# A nanobody interface with dihydroneopterin aldolase

The target is dihydroneopterin aldolase from a marine metagenome: MGKIYLNRAHFYAYHGCMEEEGVVGGGYVVDVVVEFDLSAVEKSHNLKDTVNYIKVFNCVKKEMKKPARLLETLLERTVSSLKKIHPSITSVEVKIEKTNPPIGGDVGSVAISKKV

The starting nanobody, numbered sequentially rather than by an antibody scheme: EVQLQASGGGLVQAGGSLRLSCAASGRTPPILTEAWFRQAPGKEREFVTAISRIDGSTSYTDSVKGRFTISRDNAKNTVYLEMNSLKPEDTAVYYCATAEWYFSWLAEFAELYDYWGQGTQVTVSS

Co-folded model of the target and the binder:
Amino acid sequence: MGKIYLNRAHFYAYHGCMEEEGVVGGGYVVDVVVEFDLSAVEKSHNLKDTVNYIKVFNCVKKEMKKPARLLETLLERTVSSLKKIHPSITSVEVKIEKTNPPIGGDVGSVAISKKV
Amino acid sequence: EVQLQASGGGLVQAGGSLRLSCAASGRTPPILTEAWFRQAPGKEREFVTAISRIDGSTSYTDSVKGRFTISRDNAKNTVYLEMNSLKPEDTAVYYCATAEWYFSWLAEFAELYDYWGQGTQVTVSS
């Protein structure tokens, strides 16, 4: 079993339910762990037919470019899309962090995560 | 709607210097990564250098390290490439590129950049 880590990929994106969030945007950090069956690589002998971190990053980038009103919706969509990039994938975990959230108090970020 | 204009190229003798500029105009989304790539005749486009707007960190391909410097002027929304000690193998079309993401390990991959300039020719004679 192999794992791919995408640690602290930074994005500027336009998620959220407040009108200002959709216009001004905000900073996000995404962490991903993809677990996959290495035996598929051994059988194919073709690196093009495997999961790699560029495929993982492109999948996350595509989802981050689609504004979502709720972070939970973005999270579910991202996990679902990552699970589908290759049949050898056995598990996906995603954490999405929103920096400088529009909530009261001295909070640097909020984050949500999901593993499937 | 971002428009990138690369300029400052030209003909220079080996050992000389040039300063390339990449100015962004139009509706400017928040840029998190700015980079220079180059492409010599008959070769694939290759990474030269990048700068992060998250922490100001820079990276350079080995062949230019110590000779080239990337910098940014926030007031002019312009990225510069100072090229010193130029060699004939530096001859190429130089392209600037920008991205709305930053991840240091992926800065060298041209396919991941969001916006590209038209390029400026640098020719270094021996």

All structures and binding outcomes here are computed predictions, not measurements.

## The target's lysines and strand edge

The first variant is D114→W in the binder's CDR3, where the aspartate forms salt bridges with target K61 and K65. For this variant, the predicted interface is far worse, and no reliable pose emerges. The likely reason is that a bulky indole fits poorly beside the lysines while also giving up the charge pairing. The starting sequence remains the working design.

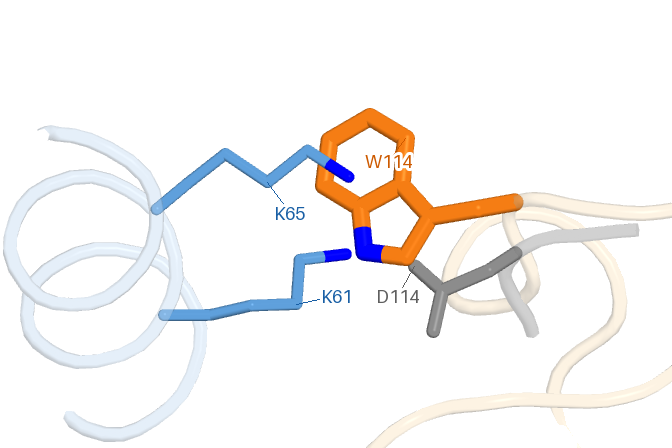
D114→W beside target K61 and K65, with the old side chain in gray, the new one in orange and target residues in blue. Each close-up shows one of several predicted models, with close polar atoms joined by dashes; the text follows the consensus of the predictions, so the two can differ.

Y102→L replaces a CDR3 tyrosine that rests against target H10 and shares a backbone hydrogen bond with it. With this replacement, the binder is expected to bind far less strongly, and its placement becomes uncertain. Leucine has the same backbone groups, so the loss probably lies with the tyrosine side chain. Y102 stays.

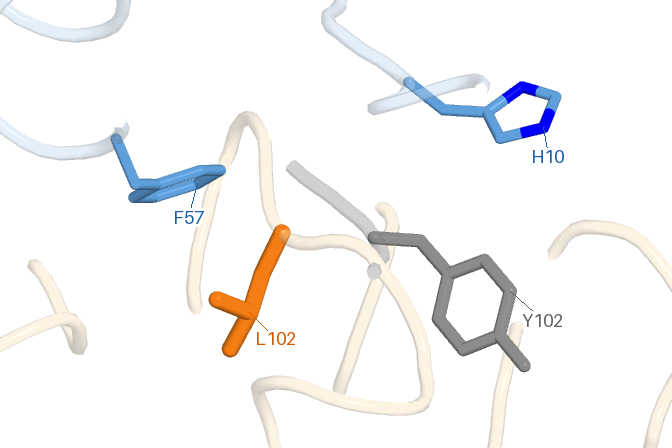
Y102→L laid onto the earlier design's pose, with target H10 and F57.

In P30→W/W101→M/E111→Y, the old CDR1 proline touches target Y12. In CDR3, the old tryptophan lies against target F11, F57 and K61, and the glutamate grazes target I54. According to the prediction, this variant binds far worse than the working design. It has no dependable pose, so the contacts cannot show which replacement is responsible. None is kept.

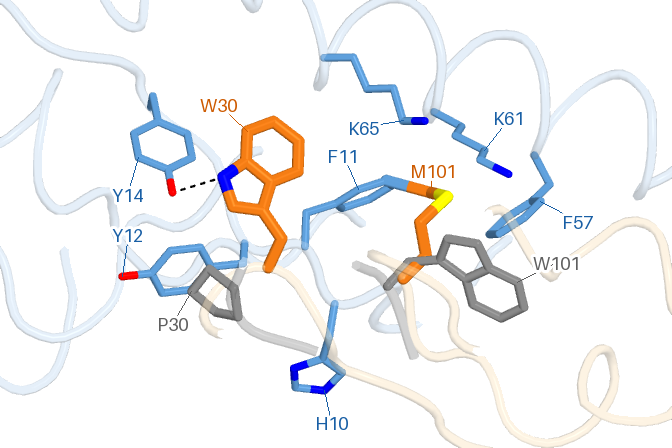
W101→M and P30→W among target F11, Y12, Y14, F57 and K61.

## The CDR3 hydrophobic patch and the CDR1 flank

F103→M changes a CDR3 residue that contacts target L6, N7 and A9. The modelled interface is better. Methionine keeps those partners and also reaches target F57, while binder L112 gains contact with target I54. A flexible chain may fill the space between strand and helix better than a rigid ring. This variant becomes the working design.

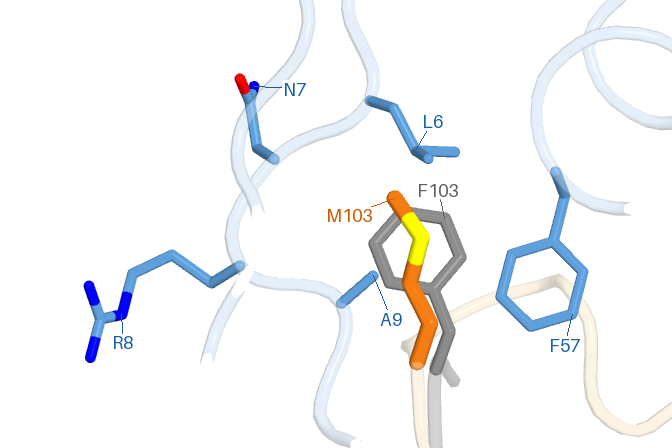
F103→M with target L6, N7, A9 and F57.

R27→V replaces a CDR1 arginine that has no lasting contact with the target. The edited binder is predicted to bind about as strongly. Valine finds no steady partner either, which probably explains the indifference, and R27 stays.

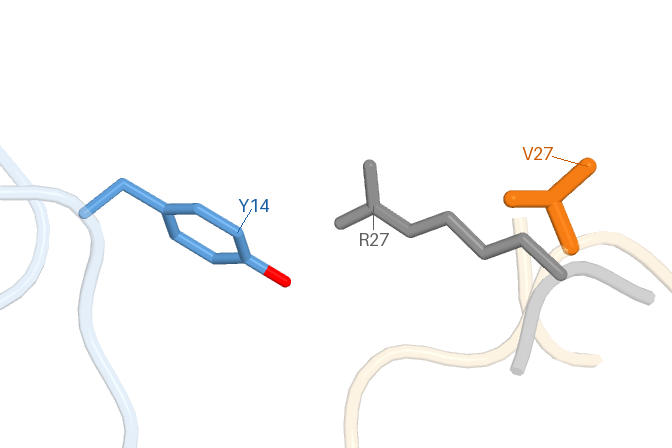
R27→V near target Y14.

P30→Y/Y102→T changes both the proline on target Y12 and the tyrosine paired with target H10. The prediction puts this variant far below the working design, without a trustworthy pose. Losing binder Y102 is a plausible cause, given the leucine result, but the larger residue at position 30 may contribute. Both replacements are dropped.

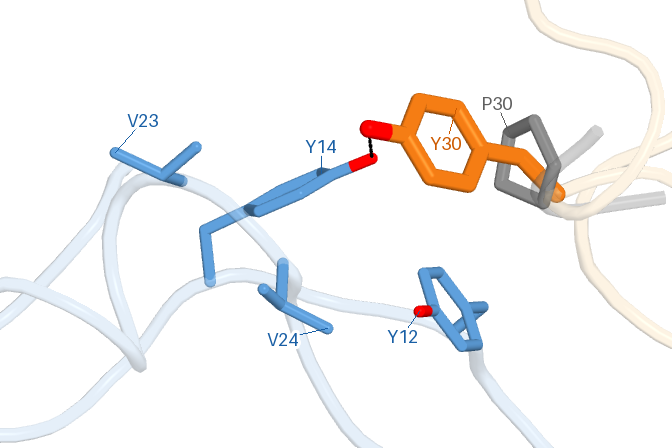
P30→Y with target Y12, Y14, V23 and V24.

R27→N/P30→L alters two CDR1 residues, the unengaged arginine and the proline against target Y12. The computed interface is about as good as before. Binder N27 hydrogen-bonds to target Y14, and binder L30 touches both target Y12 and Y14. These added contacts bring no evident benefit, and the working design is unchanged.

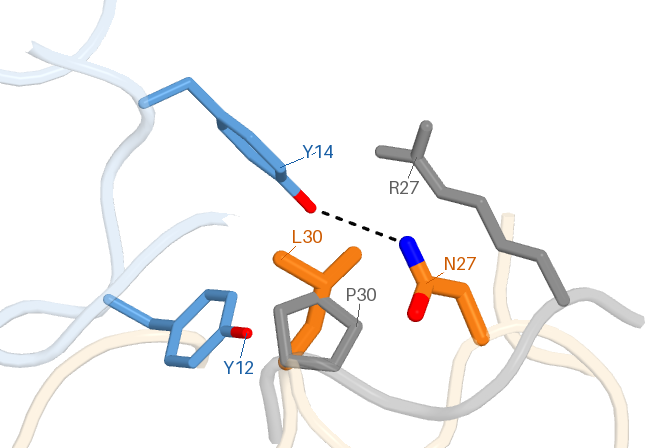
P30→L and R27→N beside target Y12 and Y14.

P30→S/L106→I/D114→Y replaces the proline on target Y12, a CDR3 leucine on target F57, and the aspartate bridging target K61 and K65. Edited this way, the binder is expected to bind more strongly, and all three replacements enter the working design.

The serine still meets target Y12, the isoleucine spans target Y53, I54 and F57, and the tyrosine leans on target K65. Elsewhere, binder R27 reaches target Y14 and binder E100 forms a salt bridge with target K65, while binder M103 leaves target N7. Wider coverage of the helix and the new salt bridge may offset the lost aspartate, but no single replacement can take the credit.

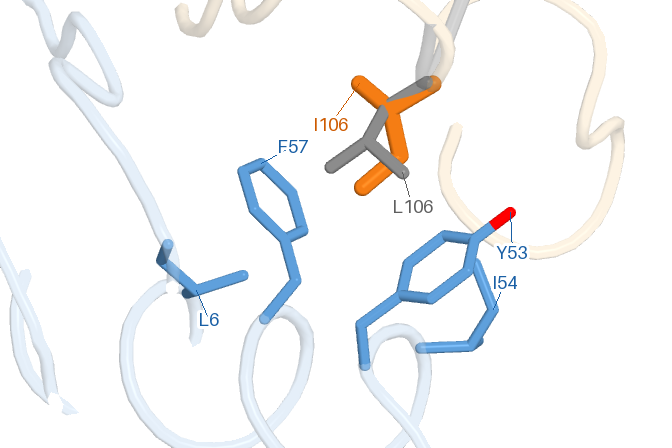
L106→I with target L6, Y53, I54 and F57.

## CDR3 along the target helix

W101→E puts an acid in place of the tryptophan lying against target F11, F57 and K61. According to the prediction, the variant binds far worse than the working design. Glutamate keeps those neighbours and adds a salt bridge to target K65, but binder M103, F109 and L112 lose target F57, Y53 and I54, respectively. A charge pair apparently cannot substitute for a broad aromatic surface, and W101 stays.

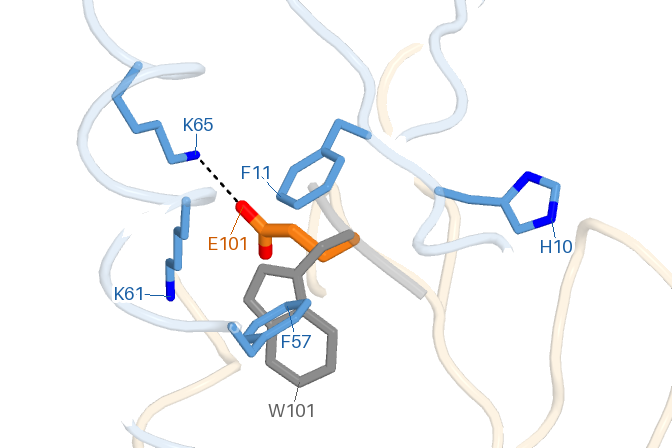
W101→E among target F11, F57, K61 and K65.

In S30→I/E100→Y/I106→A, the old serine touches target Y12, and the old isoleucine covers target Y53, I54 and F57. The glutamate has a backbone hydrogen bond to target Y12 and a salt bridge to target K65. The predicted interface is far worse. Both contacts with target Y12 survive, but binder Y100 merely rests against target K65, and binder A106 reaches only target F57. The lost charge pair and thinner helix packing probably outweigh new contacts from binder W105 to target L6 and I54. The variant is set aside.

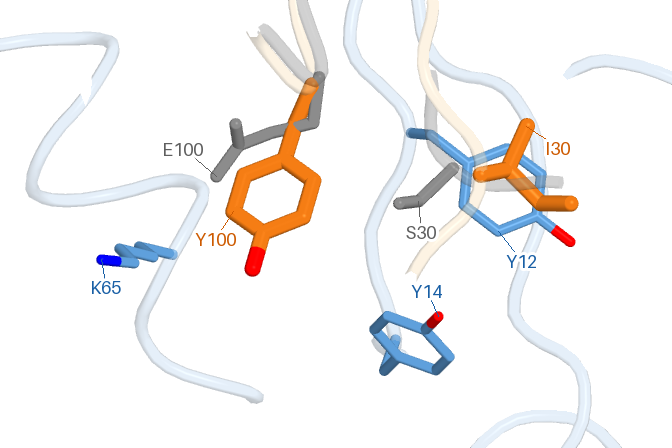
E100→Y and S30→I with target Y12, Y14 and K65.

W101→F places a smaller aromatic ring where tryptophan meets target F11, F57 and K61. This binder is predicted to bind far less strongly. Phenylalanine touches the same residues, though binder I106 loses target I54. The contacts explain little of so large a drop, but the indole may fill the site more completely. W101 is retained.

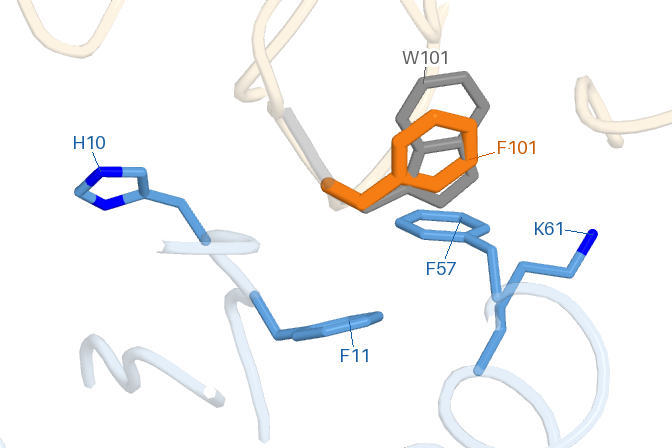
W101→F with target H10, F11, F57 and K61.

M103→L/I106→W changes the methionine on target L6, A9 and F57 and the isoleucine on target Y53, I54 and F57. In the prediction, the variant binds far worse than the working design and has no settled pose. Tryptophan may crowd the helix, or branched leucine may fit less well than methionine. Neither is carried forward.

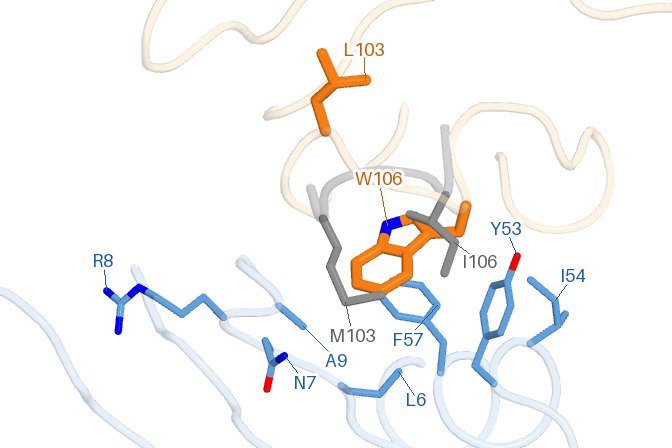
I106→W and M103→L laid onto the earlier design's pose, with target L6, A9, Y53, I54 and F57.

E111→G/Y114→D removes a glutamate that only brushes target I54 and K61, and returns the tyrosine on target K65 to aspartate. The modelled interface is better. Binder D114 again forms salt bridges with both target lysines, while the glycine has no steady contact and binder F109 loses target Y53. Restored charge pairing is a likely reason, although the glycine may also help the loop settle. Both replacements join the working design.

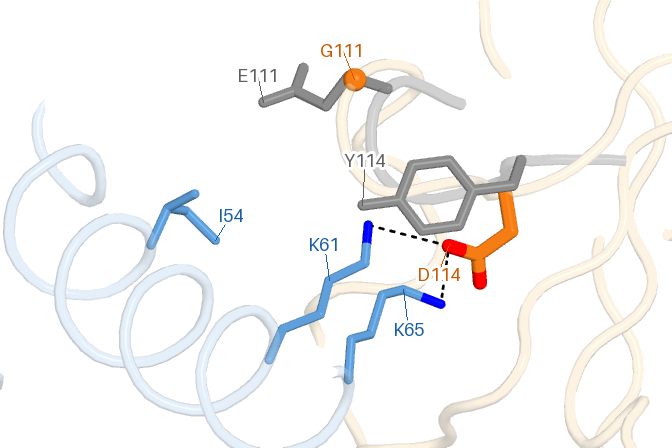
Y114→D and E111→G near target I54, K61 and K65.

## Around target H10 and F11

W101→M, now on its own, replaces the tryptophan against target F11, F57 and K61. The resulting binder is expected to bind far less strongly. Methionine holds target F11 and F57 but misses K61, and binder M103 and L112 lose target F57 and N58, respectively. A slim chain seems unable to support the surrounding packing, so W101 stays.

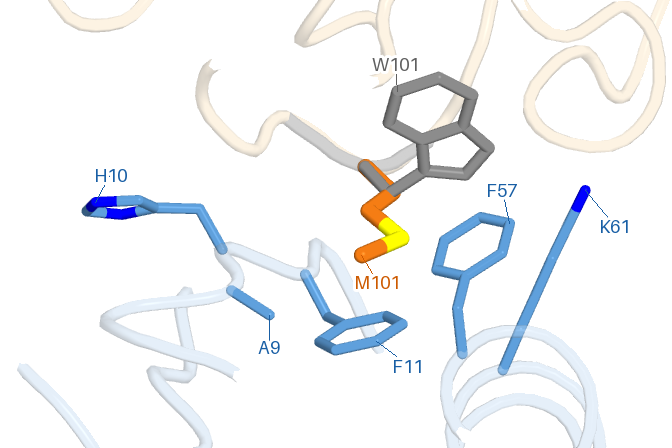
W101→M among target A9, H10, F11, F57 and K61.

Y102→I puts a β-branched residue in place of the tyrosine that pairs with and lies against target H10. The prediction has it binding far worse than the working design, with no credible placement. As with leucine, hydrophobicity alone appears insufficient, perhaps because histidine favors a flat ring as its neighbour. Y102 is kept.

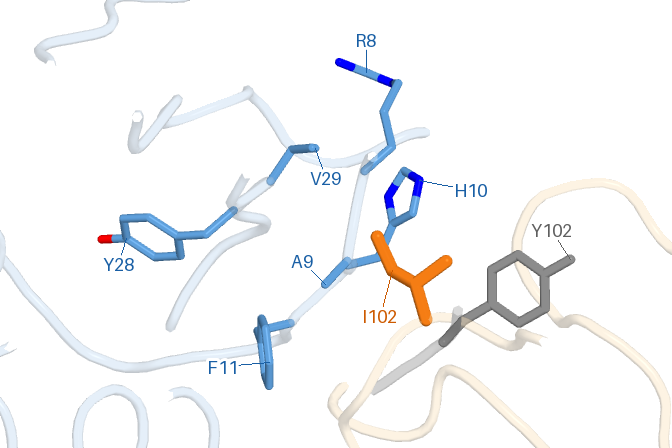
Y102→I laid onto the earlier design's pose, with target R8, A9, H10 and F11.

W101→F comes up again in the current working design, where the tryptophan still contacts target F11, F57 and K61. The computed interface is worse. Phenylalanine keeps those partners, while binder L112 loses target N58. The penalty is smaller than for methionine in this background, suggesting that a ring supplies part of what tryptophan offers. The replacement is not adopted.

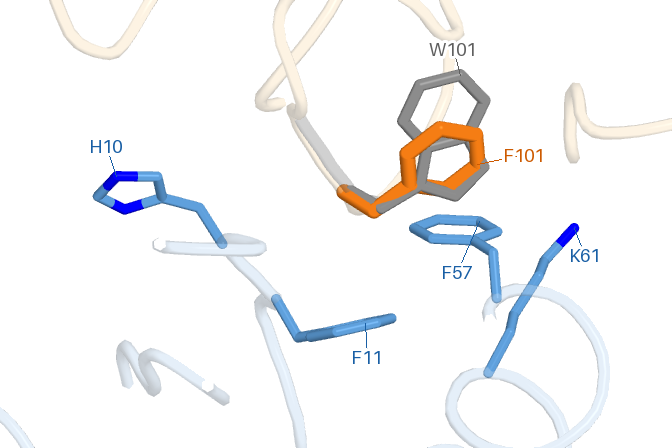
W101→F beside target H10, F11, F57 and K61.

R27→M/S30→H/Y102→N replaces residues that touch target Y14, Y12 and H10, respectively. With these replacements, the binder is predicted to bind far less strongly, and its pose is unresolved. The result matches the other losses of binder Y102, though the CDR1 changes cannot be excluded as causes. The working design stands.

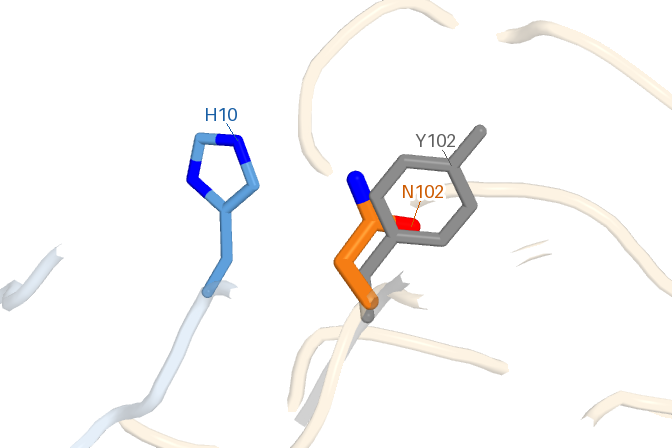
Y102→N laid onto the earlier design's pose, with target H10.

## The whole interface

The best design in the series carries P30→S/F103→M/I at 106 in place of L/E111→G. It has a confidently modelled interface and is predicted to bind far better than the start.

Its sequence: EVQLQASGGGLVQAGGSLRLSCAASGRTPSILTEAWFRQAPGKEREFVTAISRIDGSTSYTDSVKGRFTISRDNAKNTVYLEMNSLKPEDTAVYYCATAEWYMSWIAEFAGLYDYWGQGTQVTVSS

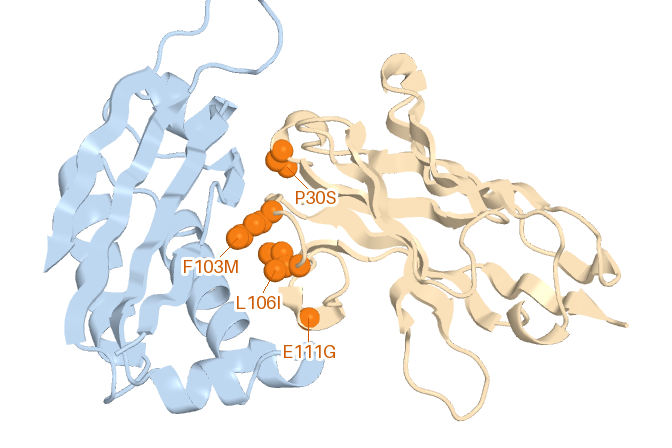
The final complex, with the target in pale blue, the binder in pale orange and side chains that differ from the start as orange spheres.

## What the target wants from a binder

The predictions favor a CDR3 that pairs with the target strand and covers the adjacent helix. Binder E100 and Y102 make backbone hydrogen bonds to target Y12 and H10, and between them binder W101 spans target F11, F57 and K61. Tryptophan at 101 and tyrosine at 102 outperform every alternative tried.

Nearby, the favored side chains are medium-sized and hydrophobic: methionine at 103 against target L6, A9 and F57, and isoleucine at 106 against target I54 and F57, although the isoleucine is never tested alone. Binder F109 and L112 extend the cover of the helix, and acids at 100 and 114 complement the target lysines. CDR1 appears more tolerant, with proline, leucine and serine at 30 all meeting target Y12.

The predictions argue against shrinking binder W101, giving up the ring at 102, or placing tryptophan at 114. Less certainly, since the evidence comes from combined replacements, they also disfavor removing the acid at 100 and using very small or very large residues at 106.